# Interface mutations in a minibinder against an ECF-type sigma factor

The binder covered a largely helical surface of an ECF-type sigma factor from Pseudomonadota, where leucine, valine and methionine side chains lay beside an arginine and a tyrosine. The starting design was a three-helix minibinder of 83 residues.

Target sequence: MSFESDLLAILPRLRRFAASLSRDRADADDLCQAALEKALRARDQWQPGTRLDSWMYRIMRNLWIDEGRSRQRAARTFAPEEAGEHVGHAGDRDVEAHVMLSDVDRAMHGLPDEQREAIALVLVEGLSYKEAAEVLDIPMGTLTSRLVRGRGALIELLGEAA

Starting binder sequence: MSEDRRREAEELFRVAAVLAVQTPPESEFGRLITRAIRHVAQLLPDFARRQLDNLREQREAEGGHADRIQEIIDLVEAAIAAA

A model of the two together, with the target as the first chain:
């Protein structure tokens, strides 16, 4: 398998992580494209035998930071549009599941950036605590603290009755 | 089951399992979370079994929530057994 084929295989995960970092689908698509371009130019820097998705998440997160996009919130609303086209259907047996995931996605954009990225790596991308700490280049205790705070904030934003 | 539905169920489980740690289990939202965890663990028991490793790592990392995380582990194990 070529390096390019491996990148394409994880592309849906890369797009999902980009969407968690940015609040705008167009920005997320641009970020994902920039990360792919950088990966192709720097392919000899990837250590074969290591996780390609983790390497790509780190590239993407670093590009996000370097471009300073989080600093320009005042120029855009932070509420995402209704997550792409909605082919809303009555009759889907997983209606409760779709509502919960949509609510969580919306609530994640109310989190501080550091909490949101930690939650996205562990919760959405399914990385272990160790893997997420490596992607973010932070100590495990810092990651755990961000996860605990982010989780509490999500619960508050989701409007728990108790 | 389609690949998209499988991925969506897996994401629901990860979301629910993470939120369960700090959500009061008897609250309206806590009951929804418990239902989601049980549902996916019964639907995808091999996936849920693999998630137990992540939950055990989480339990070790979050000492202040270890008892609650253990309750979630027990819920998942019971749901797998019922599948």
């Amino acid at each position: 398998m070529s390096f390019e084929s491996d990148l394409l295989a994880i592309l849906p995960r890369l797009r999902r992580f980009a969407a968690s970092l940015s609040r705008d689908r167009a920005d997320a698509d641009d970020l994902c494209q920039a990360a792919l371009e950088k990966a192709l130019r720097a392919r000899d820097q990837w250590q074969p035998g290591t996780r390609l998705d983790s390497w790509m998440y780190r590239i993407m997160r670093n590009l996000w930071i370097d471009e300073g996009r989080s600093r320009q919130r005042a120029a855009r609303t932070f509420a995402p549009e209704e997550a792409g086209e909605h082919v809303g259907h009555a009759g889907d047996r997983d209606v409760e599941a779709h509502v919960m995931l949509s609510d969580v996605d919306r609530a994640m954009h109310g989190l501080p950036d550091e909490q949101r990225e930690a939650i996205a790596l562990v919760l959405v991308e399914g990385l272990s605590y160790k893997e997420a700490a490596e992607v973010l280049d932070i100590p495990m205790g810092t990651l755990t603290s961000r996860l605990v705070r982010g989780r509490g904030a999500l619960i508050e934003l989701l409007g728990e009755a108790a | 089951m389609s690949e998209d539905r499988r991925r969506e169920a897996e994401e629901l489980f990860r979301v629910a399992a993470v939120l369960a740690v700090q959500t009061p289990p008897e609250s309206e939202f806590g009951r929804l979370i418990t239902r989601a965890i049980r549902h996916v663990a019964q639907l995808l028991p091999d996936f849920a079994r693999r998630q137990l490793d992540n939950l055990r790592e989480q339990r070790e990392a979050e000492g202040g929530h270890a008892d609650r995380i253990q309750e979630i582990i027990d819920l998942v194990e019971a749901a797998i057994a019922a599948a």

Each round mutated the running best and was compared with it. All structures and all effects on binding, whether gains, losses or ties, were computed rather than measured.

## Round 1: Arg14 to His and Gln58 to Ile

Binder Arg14, in helix 1, hydrogen-bonded to the backbone of target Leu123 and Val124, while binder Gln58, in helix 3, rested against target Tyr129. The double variant's predicted affinity for the target decreased, and the starting design was kept.

No reliable bound structure emerged. Histidine may have been too short to reach the backbone, but the effects of the two mutations could not be separated.

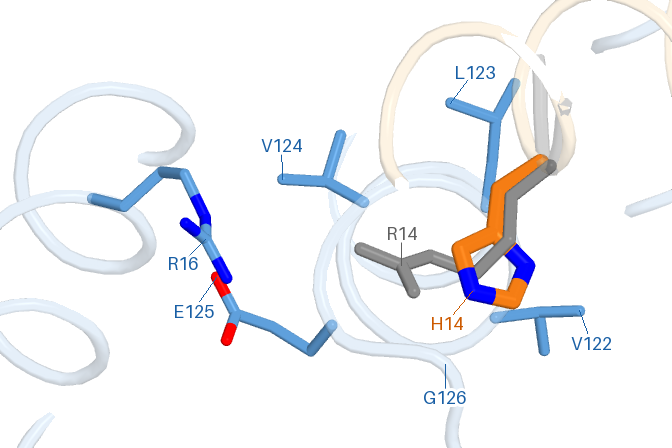
Arg14 to His, overlaid on the earlier pose near target Leu123, Val124 and Gly126, with the old side chain gray, the new one orange and target residues blue. Each close-up shows one of several predicted models, with close polar atoms joined by dashes; the discussion ignores those that don't recur across predictions.

## Round 2: Gln22 to Gly

Binder Gln22, at the end of helix 1, lay against target Arg151 and hydrogen-bonded to it. The mutation amounted to a predicted upgrade to binding and was carried forward.

Gly22 only grazed target Arg151 and Ile155. Elsewhere, binder Glu8 gained contact with target Leu101, and binder His65 eased away from target Val148. Removing the side chain may have let the helix settle more favorably, outweighing the lost hydrogen bond.

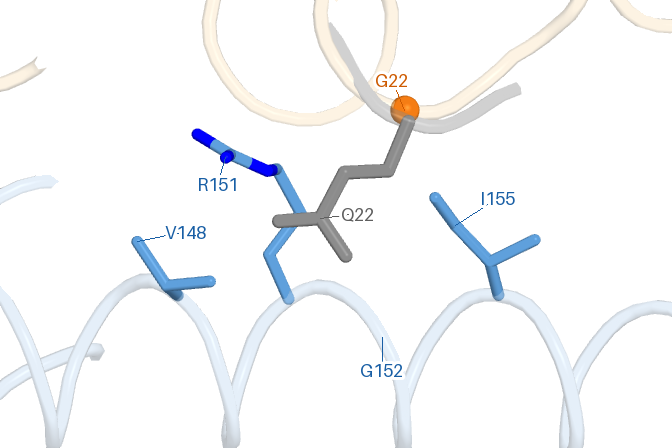
Gln22 to Gly beside target Arg151 and Ile155.

## Round 3: Ile33 to Leu and Arg35 to Gln

In binder helix 2, Ile33 scarcely reached target Met100, and Arg35 formed a salt bridge with target Glu96. The pair yielded a binder predicted to grip the target more firmly than the running best, and both mutations were retained.

Leu33 packed against Met100, Gln35 made no lasting contact, and binder Glu11 now met target Val124. Better hydrophobic packing may have outweighed the lost salt bridge, although neither mutation was tested alone.

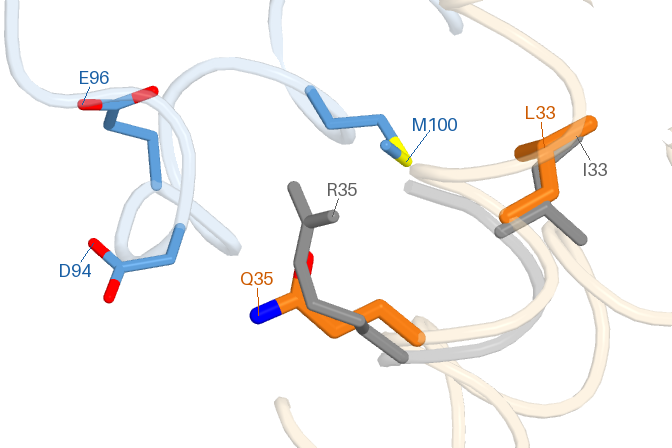
Ile33 to Leu and Arg35 to Gln with target Asp94, Glu96 and Met100.

## Round 4: Gly22 to Gln

Binder Gly22, in light contact with target Arg151 and Ile155, was returned to glutamine. With this reversal introduced, the modelled affinity fell sharply, so glycine stayed.

Gln22 regained its hydrogen bond and packing with Arg151, while binder Glu11 lost target Val124. As in round 2, the hydrogen bond accompanied the lower-ranked design, suggesting that glutamine here disturbed the seating of helix 1.

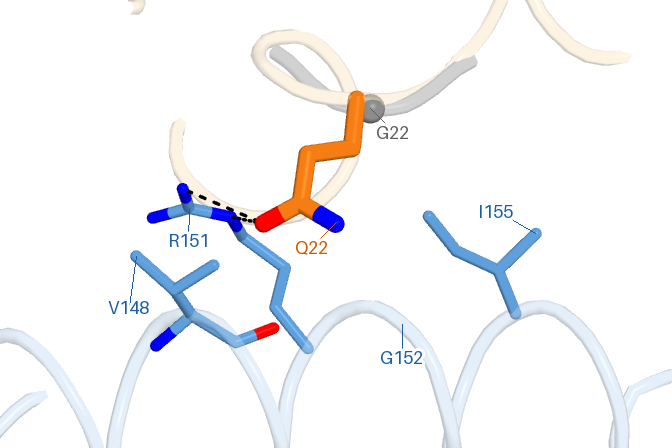
Gly22 to Gln near target Val148, Arg151 and Ile155.

## Round 5: Gln58 to Trp

Binder Gln58 lay against the ring of target Tyr129. The tryptophan variant's computed affinity decreased greatly, and it was set aside.

Trp58 still touched Tyr129, but binder Ala61 lost its packing on that ring and binder Glu62 its hydrogen bond to it. Binder Leu19 also parted from target Leu154. The bulky indole probably displaced its neighbors.

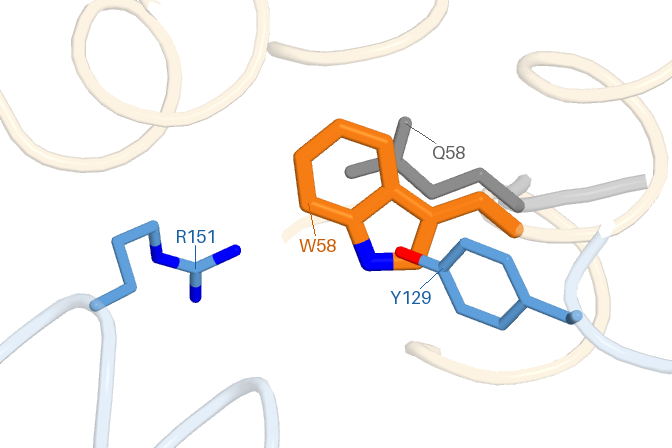
Gln58 to Trp beside target Tyr129 and Arg151.

## Round 6: Leu33 to Phe

Binder Leu33 sat against target Met100. The mutation was best read as neutral for predicted binding, and leucine remained.

Phe33 kept the Met100 contact. Binder Leu32 lost its own contact with that methionine, while binder Phe29 gained one with target Gly159. The larger ring apparently rearranged the packing without improving it.

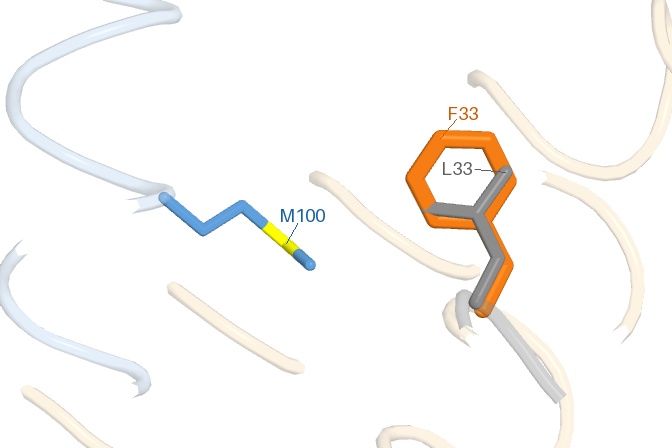
Leu33 to Phe beside target Met100.

## Round 7: Arg14 to Asn and Gly22 to Met

Binder Arg14 hydrogen-bonded to the target backbone at Leu123 and Val124, and binder Gly22 skimmed target Arg151 and Ile155. The two mutations yielded a binder expected to grip far less firmly than the running best, and neither was kept.

The variant could not be placed reliably on the target. Asparagine lacks arginine's reach and methionine added bulk at position 22, so either or both could have been responsible.

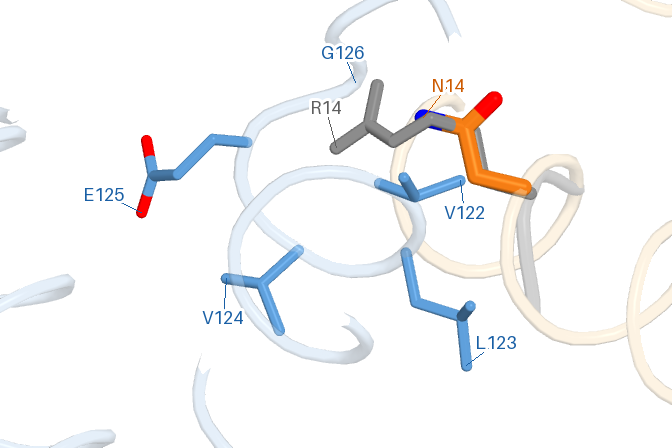
Arg14 to Asn near target Leu123, Val124 and Gly126.

## Round 8: Gln42 to Glu

Binder Gln42, in helix 2, had no persistent contact with the target. With glutamate introduced, the predicted affinity held steady, and the running best was unchanged.

Glu42 likewise stayed clear of the target, which probably explained why the added charge mattered little.

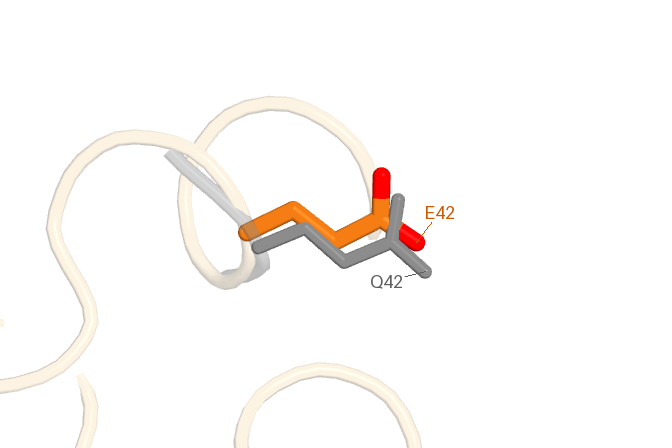
Gln42 to Glu, with no target residue close enough to be drawn.

## Round 9: Val21 to Lys

Binder Val21, in helix 1, leaned on target Arg151. The lysine variant's modelled affinity decreased, so valine was retained.

Lys21 hydrogen-bonded to target Tyr129 and still touched Arg151, but brought a positive charge close to it. Binder Glu11 and Leu12 lost contact with target Val124 and Ala97, respectively. Charge repulsion likely cost more than the new bond supplied.

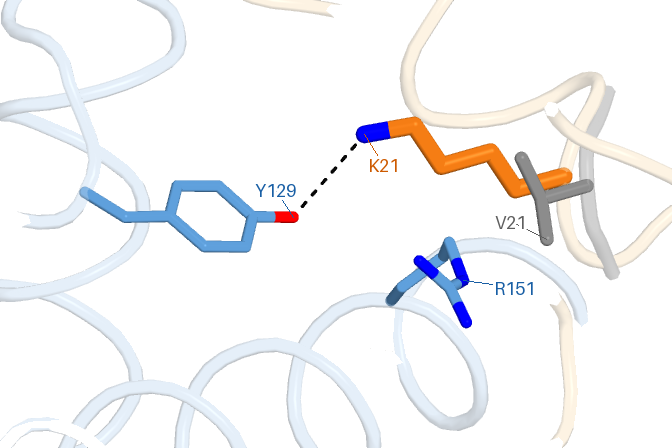
Val21 to Lys with target Tyr129 and Arg151.

## Round 10: Val15 to Leu

Binder Val15, in helix 1, nestled among target Leu101, Val104 and Leu123. The mutation represented a large downgrade to predicted binding and was dropped.

Leu15 kept Val104 and Leu123 but exchanged Leu101 for target Met100, and binder Glu11 lost target Leu101 and Val124. The site seemed too tight for a longer side chain, even a hydrophobic one.

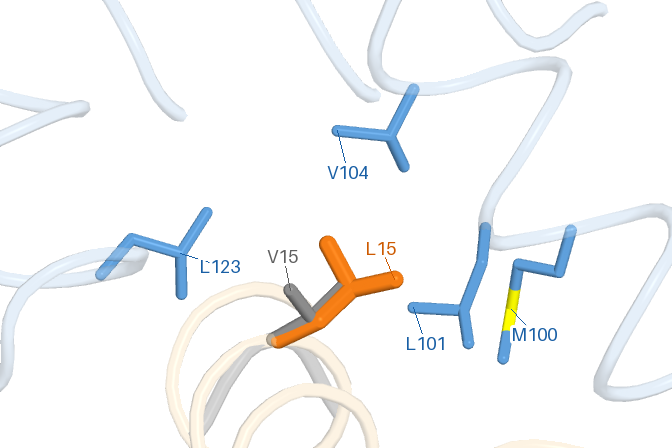
Val15 to Leu among target Met100, Leu101, Val104 and Leu123.

## Round 11: Leu19 to Thr

Binder Leu19, one helical turn beyond Val15, packed against target Leu154 and Ile155. Threonine yielded a binder computed to hold the target much less firmly than the running best, and leucine stayed.

No dependable pose was obtained, so the new contacts were unknown. A shorter, more polar side chain would plausibly cover this hydrophobic patch poorly.

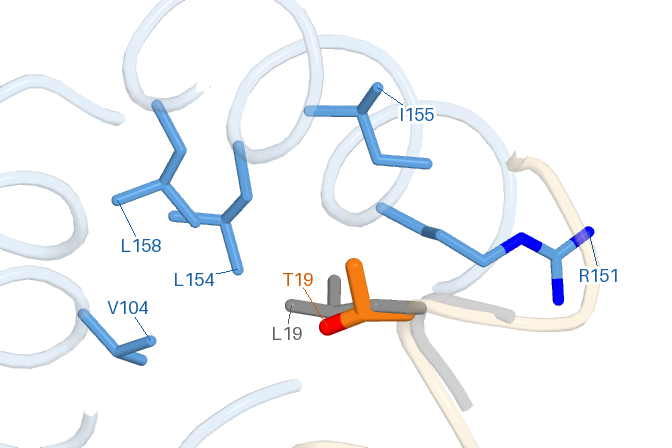
Leu19 to Thr, overlaid on the earlier pose near target Leu154, Ile155 and Leu158.

## Round 12: Val18 to Phe

Binder Val18, in helix 1, touched target Leu123 and Arg151. With phenylalanine introduced, the predicted affinity rose, and the variant became the running best.

Phe18 kept both contacts and extended to target Ile119 and Leu147, although binder Glu11 lost target Val124. The ring appeared to fill a hydrophobic recess that valine had left open.

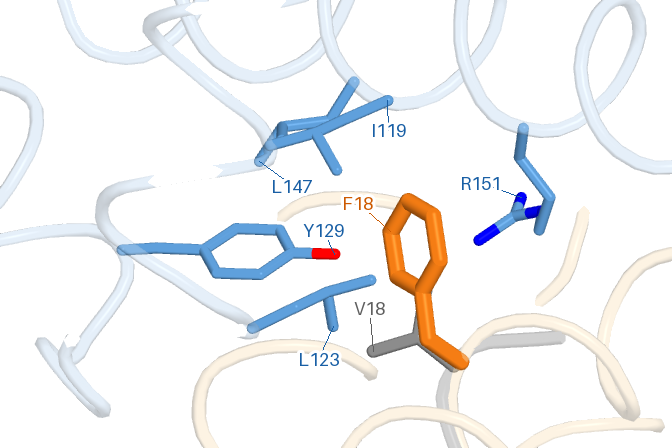
Val18 to Phe among target Ile119, Leu123, Leu147 and Arg151.

## Round 13: Asn54 to His

Binder Asn54, in helix 3, only brushed Ser128 in a target loop. The histidine variant's computed affinity was maintained, and the mutation was not adopted.

His54 made fuller contact with Ser128, but covering a small polar residue probably offered little benefit.

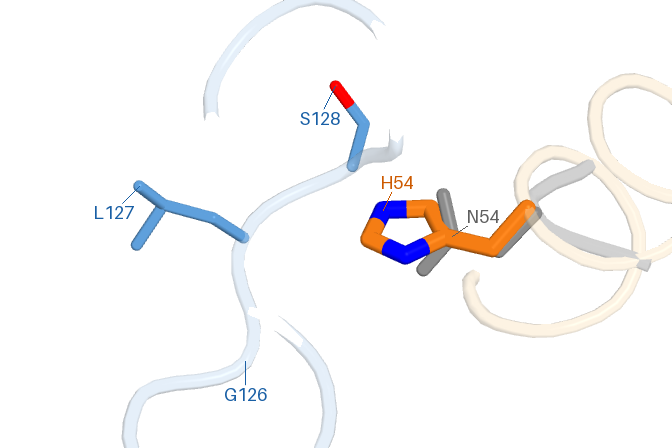
Asn54 to His near target Gly126, Leu127 and Ser128.

## Round 14: Glu62 to Ser

Binder Glu62, in a loop, formed a salt bridge with target Arg151, hydrogen-bonded to target Tyr129 and touched target Val148. The mutation counted as a downgrade to modelled binding, and glutamate was kept.

Ser62 held no steady contact, and binder Glu57 also lost its hydrogen bonds to the backbone of target Tyr129 and Lys130. Serine presumably lacked the length and charge to anchor this region.

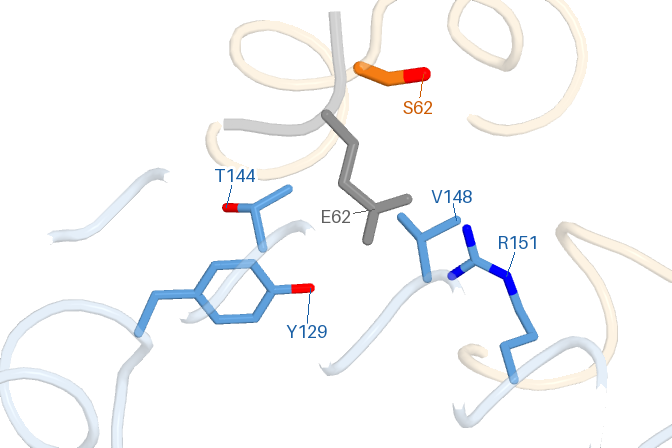
Glu62 to Ser with target Tyr129, Val148 and Arg151.

## Round 15: His65 to Tyr

Binder His65, in the same loop, made marginal contact with target Val148 and Arg151. Tyrosine yielded a binder predicted to grip about as firmly as the running best, which was left unchanged.

Tyr65 settled against Val148, a contact that may have been too peripheral to matter.

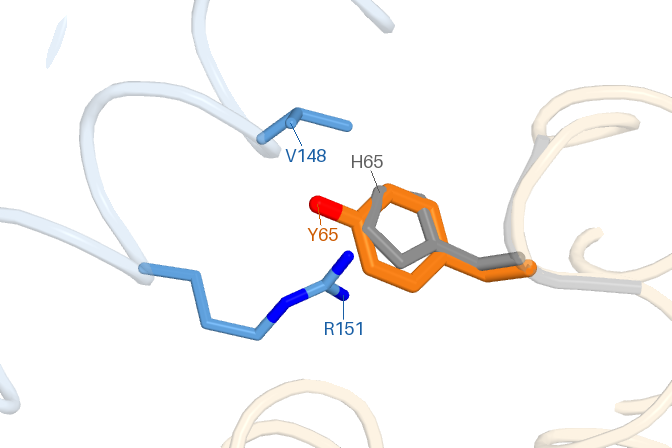
His65 to Tyr beside target Val148 and Arg151.

## The final design and the target's preferences

The overall best came from round 12 and carried Val18 to Phe, Gln22 to Gly, Ile33 to Leu and Arg35 to Gln. Its interface was modelled with confidence, and its predicted binding was far better than that of the starting design.

Final binder sequence: MSEDRRREAEELFRVAAFLAVGTPPESEFGRLLTQAIRHVAQLLPDFARRQLDNLREQREAEGGHADRIQEIIDLVEAAIAAA

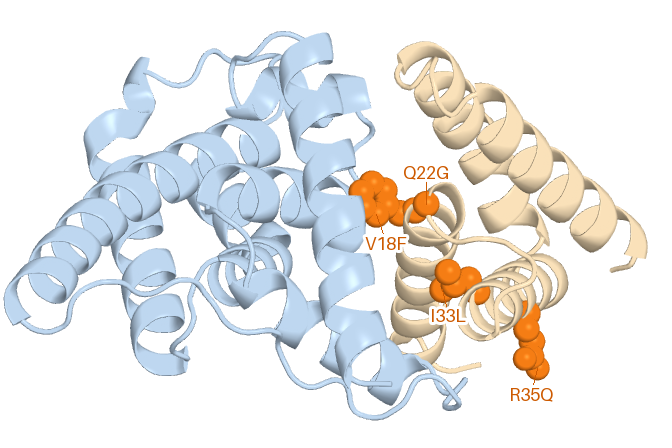
The whole final complex, with the target pale blue, the binder pale orange and the side chains that differ from the start as orange spheres.

The predictions favored a hydrophobic face on binder helix 1, with each side chain sized to its site: compact valine at 15, an aromatic ring at 18 reaching target Ile119 and Leu147, leucine at 19 against target Leu154, and glycine at 22. At binder position 33, leucine and phenylalanine suited target Met100 about equally.

Around this core, the favored design used binder Glu62 to engage target Arg151 and Tyr129, supported at the tyrosine by binder Glu57 and Gln58. Binder Arg14 reached the target backbone, though it was only ever replaced alongside another mutation. Changes at binder positions 42, 54 and 65 made little difference.

The predictions disfavored a positive charge at binder position 21, extra bulk at 15 or 58, glutamine at 22, and short polar residues at 19 or 62.